# Side-chain replacements in a minibinder against a DUF6884 protein

The target is a DUF6884 domain-containing protein from Sporichthya.

Target sequence: MQDASVSGRGRRVVLVGCVKTKLDHAAPAEDLYVSPLFRRRREFAESTGRPWFVLSAKYGLLAPGELVAPYDLAMASQSAGYRSAWAEFVTEQLINALGSIRGVHFEMHAGAAYVGPLEPILRARGATVSAPLRGLTQGQHLAWYAARVPCGQRSGTSRRRRAASSGSSRA

Starting binder: MLDLEAIFSKDPNAFFRELSEEIERMSDEELEELMEEVREKLRELRRRGASRSDIAEIRRMISFAIAQHRPSGFSLDDLRR

Folding the sequences together gives this model.
């Protein structure tokens, strides 16, 4: 795979897919989704020190601290038209959040229903994409994270987490 | 009702959520009327100098809001002309 376009220059951003099980009340996006898989995705994203966002089937792109209500909508159950519209909207949200996505590398930690529609649109806009868990089973996902964020070092707890900043105003 | 210019003057994500709530309450007839009104307003914004990318952003937001509430009954291509 050729990744020479990102060496030494591109920004790197982690995109974390949501899961079905959620809290029963509004919470920041990083806390809303409750499953071992989502916790592993979040822990990995936080360990990179890079900006990261949540991919929501209902809301599109969410900053980790953004307060949102729970919902019951599964991307895998939606039509191709829904997934396409979702992916186009998420791409606009990314551009608004980052200013430009040309030259950005997006590392996607999400199910195929999210990666499939979004990846080609991001690439058409000049970004690169990796999805390191593509093709792996759920058990292989957990092992992948365990190898990269060992249990004894589950932390960032000694420092505040790096979250996408929300303090922008527009002219 | 809907002020498409509000996207440029406030948080687009908040606007999307308000739009989605309004579309949820619309009949199919009301939604068809909205889509025609949106096409007309987008043409007007373009004539007033809005960039093609600004127009596409609005169109994509509205298309997704419609898709959330009309998963198979409407053609999203109607907004792409």
């Amino acid at each position: 795979m050729q990744d020479a376009s990102v060496s030494g220059r591109g920004r790197r951003v982690v995109l974390v897919g949501c899961v079905k099980t959620k809290l029963d009340h509004a919470a920041p996006a990083e806390d809303l989704y409750v499953s071992p898989l989502f916790r592993r995705r979040r822990e990995f994203a936080e360990s990179t020190g890079r900006p990261w966002f949540v991919l929501s089937a209902k809301y599109g792109l969410l900053a980790p601290g953004e307060l949102v209500a729970p919902y019951d909508l599964a991307m895998a159950s939606q039509s191709a038209g829904y997934r396409s519209a979702w992916a186009e909207f998420v791409t606009e949200q990314l551009i608004n959040a980052l200013g430009s996505i040309r030259g950005v590398h997006f590392e996607m930690h999400a199910g195929a229903a999210y990666v499939g529609p979004l990846e080609p649109i991001l690439r058409a806009r000049g970004a690169t994409v990796s999805a390191p868990l593509r093709g792996l089973t759920q058990g292989q996902h957990l092992a992948w994270y365990a190898a990269r964020v060992p249990c004894g070092q589950r932390s960032g707890t000694s420092r505040r987490r790096r979250a996408a900043s929300s303090g922008s105003s527009r002219a | 009702m809907l002020d498409l210019e509000a996207i440029f003057s406030k948080d687009p994500n908040a606007f999307f959520r308000e739009l989605s709530e309004e579309i949820e309450r619309m009949s199919d007839e009301e939604l068809e009327e909205l889509m025609e009104e949106v096409r007309e307003k987008l043409r007007e914004l373009r004539r007033r100098g809005a960039s093609r990318s600004d127009i596409a952003e609005i169109r994509r937001m509205i298309s997704f809001a419609i898709a959330q509430h009309r998963p198979s009954g409407f053609s999203l291509d109607d907004l792409r002309r």

All structures and binding outcomes here come from computation, not from experiment.

## 1. R17->A + R60->D + A67->V + P71->N

In the starting binder, the current lead, R17 forms a salt bridge with target E66, and R60 with target E88 and E92. Binder A67 rests on target Y82, while P71 grazes target S79. Predicted binding is greatly reduced, and no reliable binding mode emerges. Removing both arginines and placing aspartate beside two glutamates probably turns attraction into repulsion.

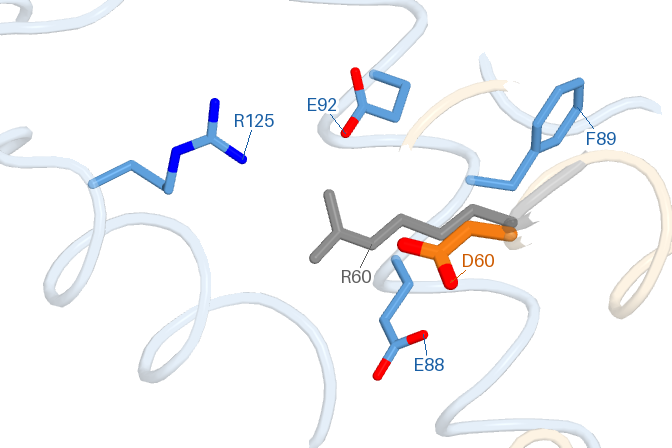
R60->D overlaid on the earlier pose, with the old side chain gray, the new one orange, and target E88, F89, E92 and R125 blue. Here and below, any dashes link polar atoms that lie close in one sampled model; the discussion ignores those that don't recur across predictions.

## 2. N13->S

N13, in binder helix 2, hydrogen-bonds to target Q93. The mutant is expected to be a much weaker binder. Serine keeps that bond, so the contacts do not explain the loss.

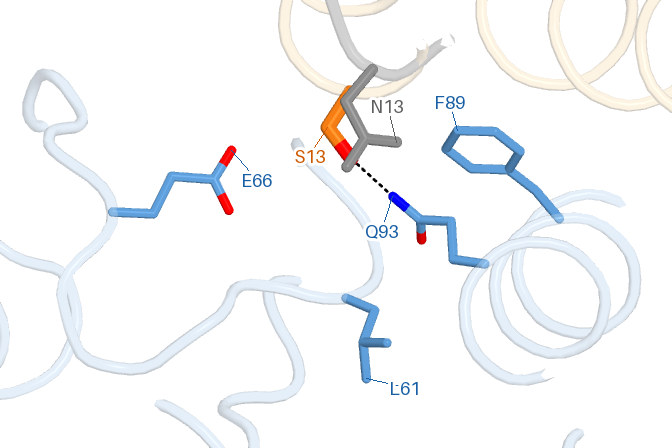
N13->S with target L61, E66, F89 and Q93.

## 3. F16->H

F16, also in binder helix 2, lies against target F89. Predicted binding is much weaker, with no dependable placement. The smaller, more polar histidine is probably a poor partner for that hydrophobic ring.

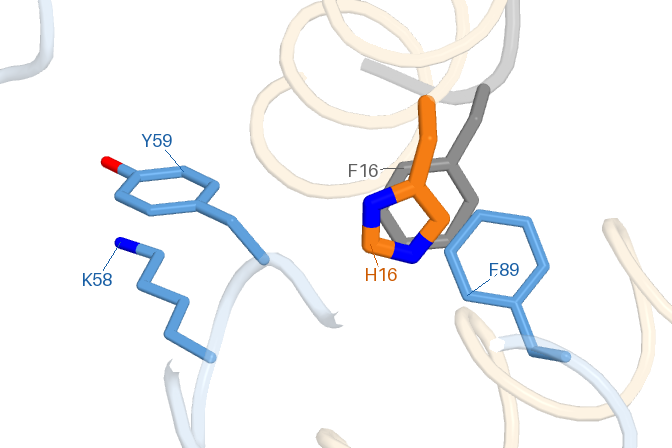
F16->H with target K58, Y59 and F89.

## 4. R17->M + E57->R + F64->W

Binder R17 pairs with target E66. In binder helix 4, E57 lies against target E92 and hydrogen-bonds to N96, while F64 nestles among target K58, Y82, A85, W86 and F89. These replacements are predicted to be very harmful, leaving the complex uncertain. Tryptophan may overfill the pocket, although its effect is not isolated.

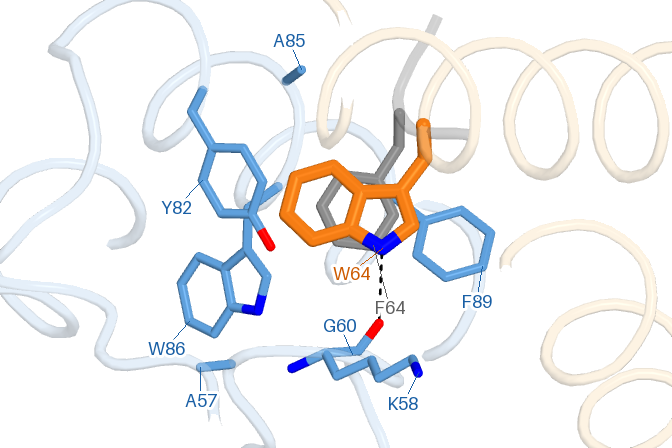
F64->W among target K58, Y82, A85, W86 and F89.

## 5. R17->V + E57->R + A67->Y

Binder R17, E57 and A67 meet target E66, E92 and Y82, respectively. Predicted binding is sharply reduced. V17 touches target Y59, R57 pairs with target E92, and Y67 hydrogen-bonds to target S79. However, the binder shifts, and the lost salt bridges to target E66 and E88 may outweigh these gains.

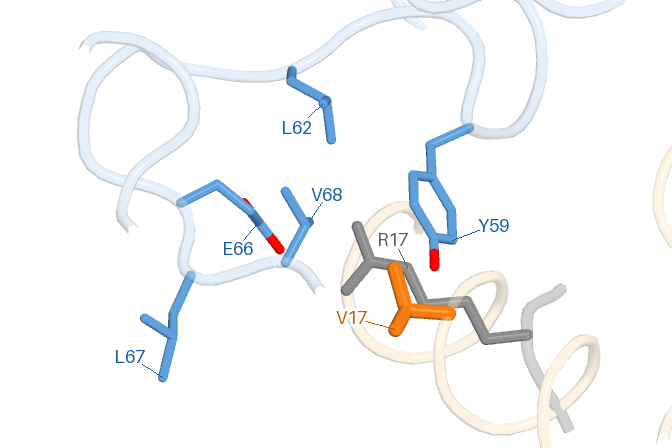
R17->V with target Y59, E66 and V68.

## 6. A67->I

A67, in binder helix 4, offers target Y82 only a methyl group. Predicted binding is improved, and this mutant becomes the current lead. Isoleucine covers target G81 as well as Y82, and binder Q68 gains a hydrogen bond to that tyrosine. The larger side chain probably fills space left open beside the glycine.

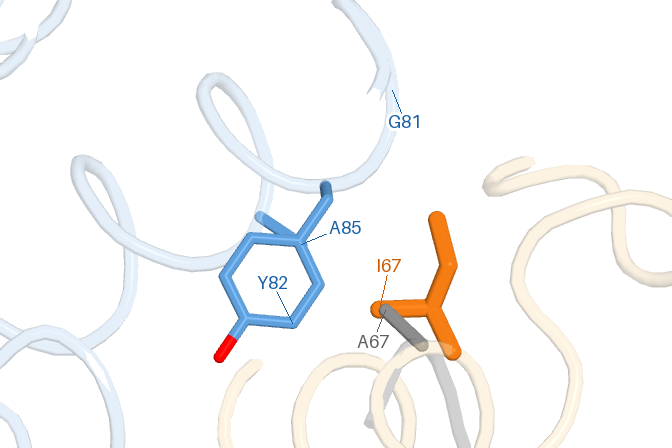
A67->I with target G81, Y82 and A85.

## 7. R17->E + R60->Q + M61->Q

The two binder arginines pair with target E66, E88 and E92, and binder M61 touches target F89. The combination is predicted to weaken binding severely, and yields no convincing complex. Likely causes include repulsion from target E66 and a polar amide against the F89 ring.

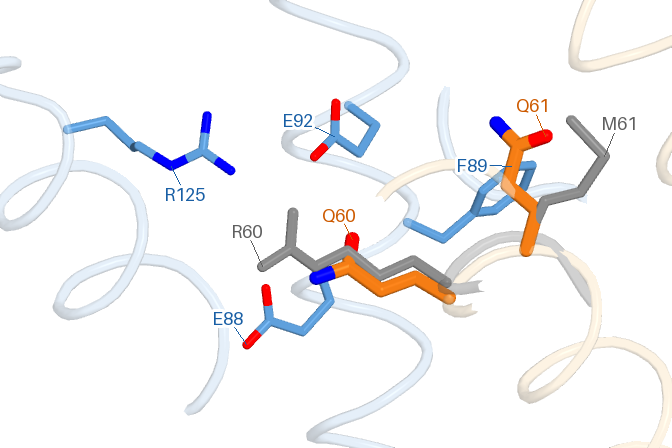
R60->Q + M61->Q overlaid on the earlier pose, with target E88, F89, E92 and R125.

## 8. N13->S + E57->L + L76->P

Binder N13 hydrogen-bonds to target Q93, and L76, in helix 5, touches target A85. Binder E57 bonds to target N96 but sits beside the similarly charged E92. Predicted binding is stronger, and all three replacements join the current lead.

L57 contacts target F89, E92, Q93 and N96. S13 makes only glancing contacts, P76 makes no lasting ones, and binder R60 loses its salt bridge to target E92. Since N13->S alone is predicted to be harmful, exchanging repulsion for nonpolar packing at position 57 is a plausible explanation, though it is not tested separately.

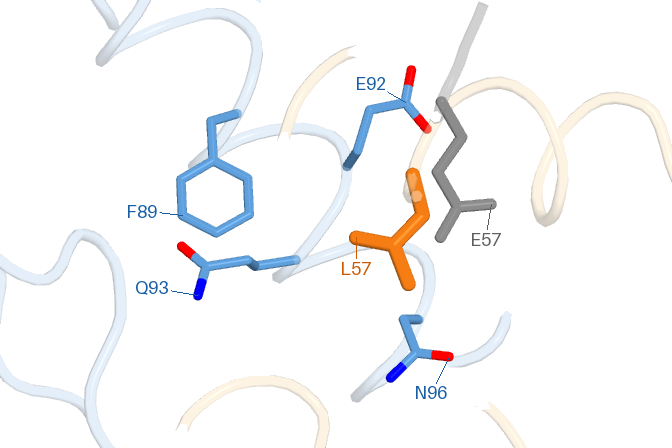
E57->L with target F89, E92, Q93 and N96.

## 9. L57->K + R60->F + I67->S + Q68->G

Binder L57 and R60 both contact target F89 and E92, and I67 covers target G81. Binder Q68 hydrogen-bonds to target Y82 and the K58 backbone. Predicted binding is far weaker, without a trustworthy pose. Lost packing and hydrogen bonds may both contribute, and glycine could loosen the helix.

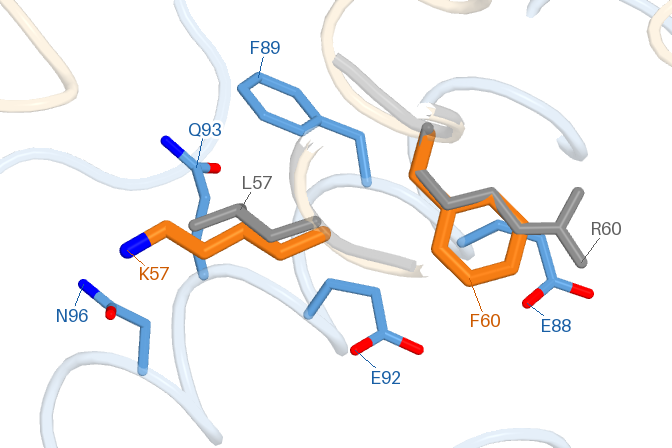
L57->K + R60->F overlaid on the earlier pose, with target E88, F89, E92 and N96.

## 10. R17->K + R60->W + F64->L

Binder R17 contacts target Y59, E66 and V68, R60 pairs with target E88, and F64 occupies the aromatic pocket. This mutant is expected to be a weaker binder. K17 only brushes target Y59, W60 lies on target A85, E88 and F89, and L64 stays in the pocket. Two lost salt bridges and a smaller pocket residue probably outweigh new hydrogen bonds elsewhere.

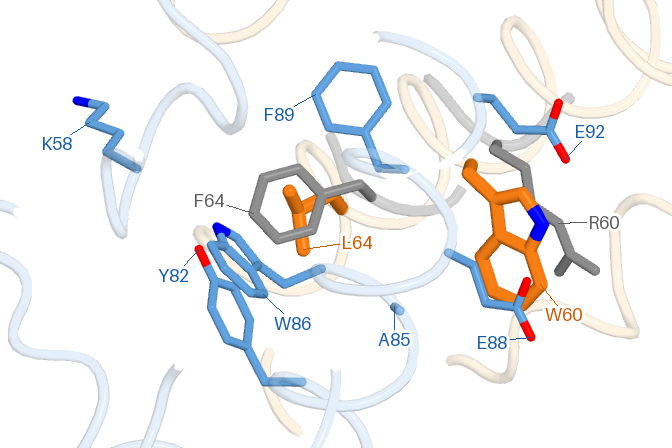
F64->L + R60->W with target Y82, A85, W86, E88 and F89.

## 11. A56->F + L57->I + F64->E + I67->V

Binder A56 and L57 touch target E92, F64 fills the pocket, and I67 meets target G81. Predicted binding is greatly reduced, and the binder's position is unresolved. Burying glutamate among aromatic rings is probably costly, though the other replacements may contribute.

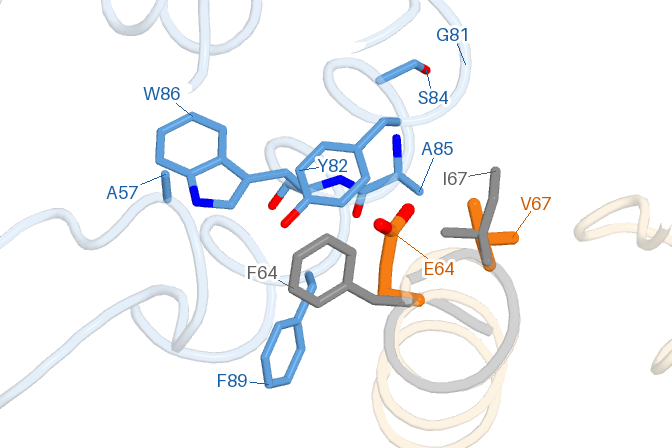
F64->E + I67->V overlaid on the earlier pose, with target G81, Y82, W86 and F89.

## 12. F16->L + L57->R + M61->Y + Q68->D

Binder F16, L57 and M61 surround target F89, while Q68 bonds to target K58 and Y82. The set is predicted to be very harmful, and no reliable complex results. Packing around target F89 may be disrupted, and the short aspartate cannot replace glutamine as a hydrogen-bond donor.

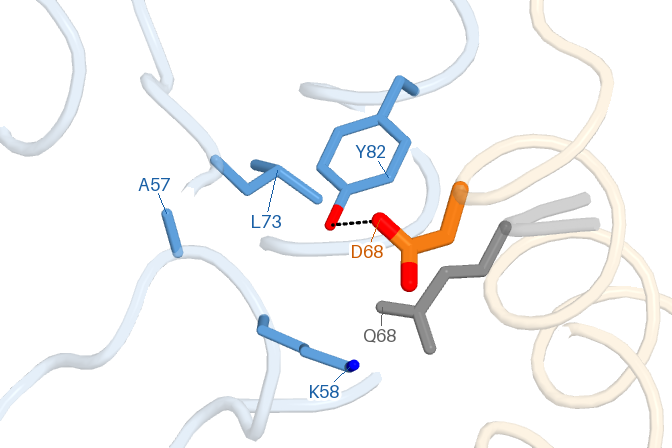
Q68->D with target A57, K58, L73 and Y82.

## 13. S53->D + I58->V + R60->A + I62->V

In binder helix 4, S53 skims target E92 and I95, and R60 pairs with target E88. Binder I58 and I62 make no persistent target contact. Predicted binding is improved, so all four replacements enter the current lead.

D53 rests against target I95, despite the nearby negative charge of E92. A60 still touches target E88, F89 and E92 without the salt bridge, and both valines stay off the interface. A compact, helix-favoring alanine may fit more easily, but the contacts do not clearly explain the gain.

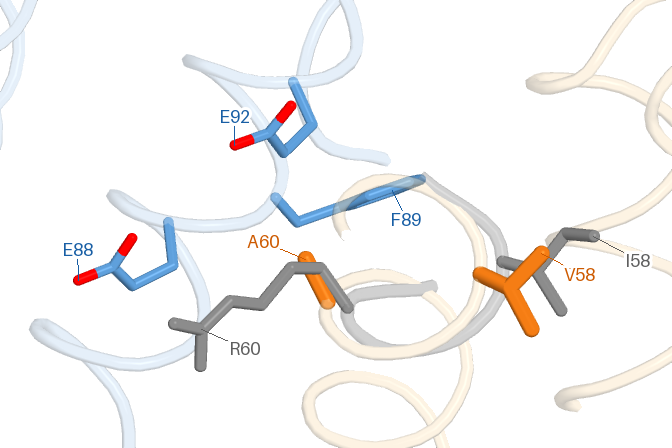
R60->A + I58->V with target E88, F89 and E92.

## 14. I67->M

Binder I67 covers target G81 and Y82. Predicted binding is essentially unchanged, and the current lead keeps isoleucine. Methionine also reaches target A85, but the cost of ordering its flexible chain may cancel that benefit.

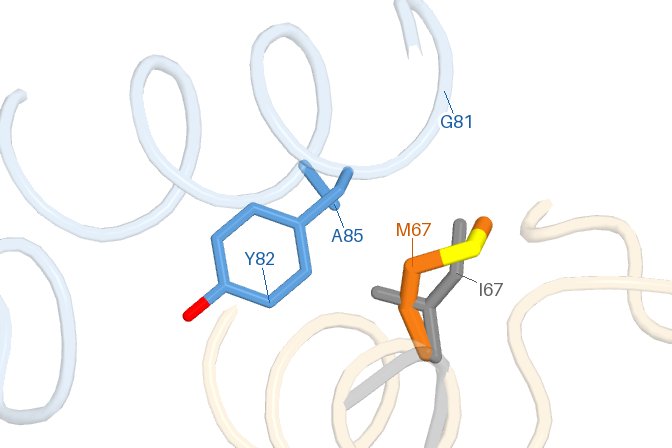
I67->M with target G81, Y82 and A85.

## 15. L34->Y + D54->K + A56->G

Binder L34 and D54 lack stable target contacts, while A56 touches target E92. The replacements are predicted to be harmless, but bring no gain and are not kept. Y34 and K54 remain off the interface and G56 scarcely reaches target E92, suggesting that the alanine contact matters little.

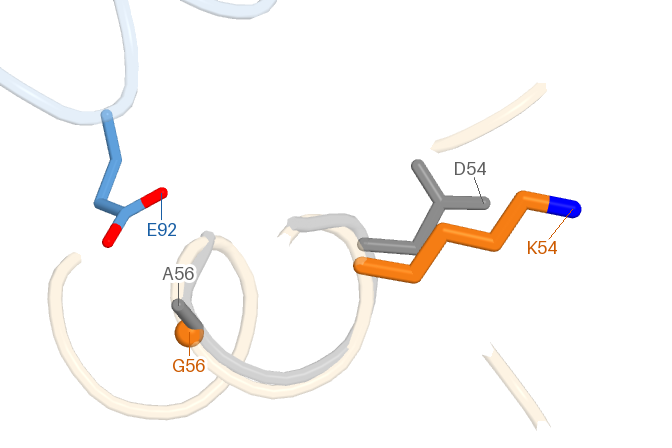
A56->G + D54->K with target E92.

## 16. F64->L

Binder F64 contacts target K58, Y82, A85, W86 and F89. The replacement is predicted to weaken binding. Leucine keeps these partners except K58, while binder L57 loses target N96 and A60 loses target E92. Phenylalanine's broad ring probably fills the pocket better and helps seat the helix.

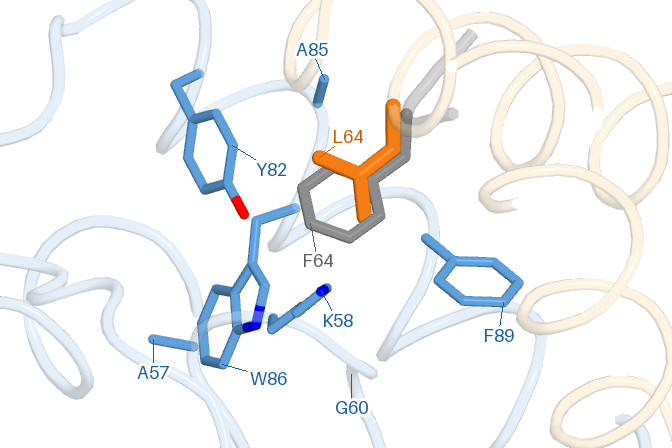
F64->L among target K58, Y82, A85, W86 and F89.

## 17. A6->D + P12->V + S63->L

Binder P12 grazes target N96, whereas A6 and S63 have no regular target partners. Predicted binding is about the same, and the current lead stands. V12 reaches target F89, but binder S13 loses a hydrogen bond to the target L61 backbone, perhaps an even trade.

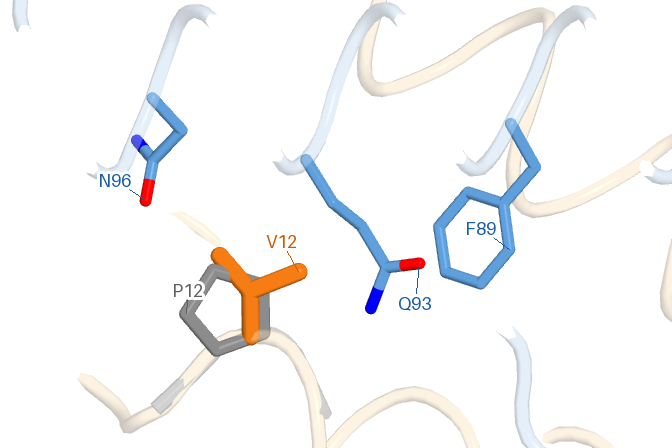
P12->V with target F89, Q93 and N96.

## What the target wants from a binder

Mutant 13 is the best overall, with far stronger predicted binding than the start. It carries N13->S + S53->D + E57->L + I58->V + R60->A + I62->V + A67->I + L76->P.

Final binder: MLDLEAIFSKDPSAFFRELSEEIERMSDEELEELMEEVREKLRELRRRGASRDDIALVRAMVSFAIIQHRPSGFSPDDLRR

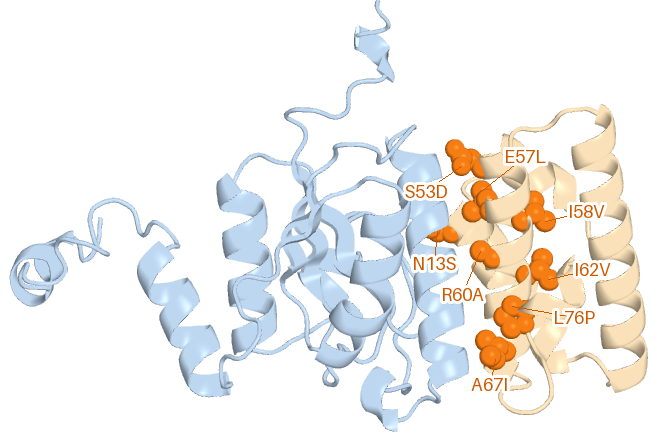
The final complex, with the target pale blue, the binder pale orange, and side chains that differ from the start as orange spheres.

The predictions favor a hydrophobic binder face around target Y82, W86 and F89. Single replacements support phenylalanine at binder positions 16 and 64, and a sizeable nonpolar residue, isoleucine or methionine, at 67. Combined replacements suggest, less firmly, leucine at 57, alanine at 60 and retention of M61.

Around this core, the favored design keeps binder R17 paired with target E66, and Q68 hydrogen-bonded to target Y82 and the K58 backbone. Binder position 13 offers a polar partner for target Q93, but serine is favored only in the company of other replacements. The predictions argue against polar or charged residues in the aromatic core, shrinking binder F64, and assuming that an added contact or salt bridge must help.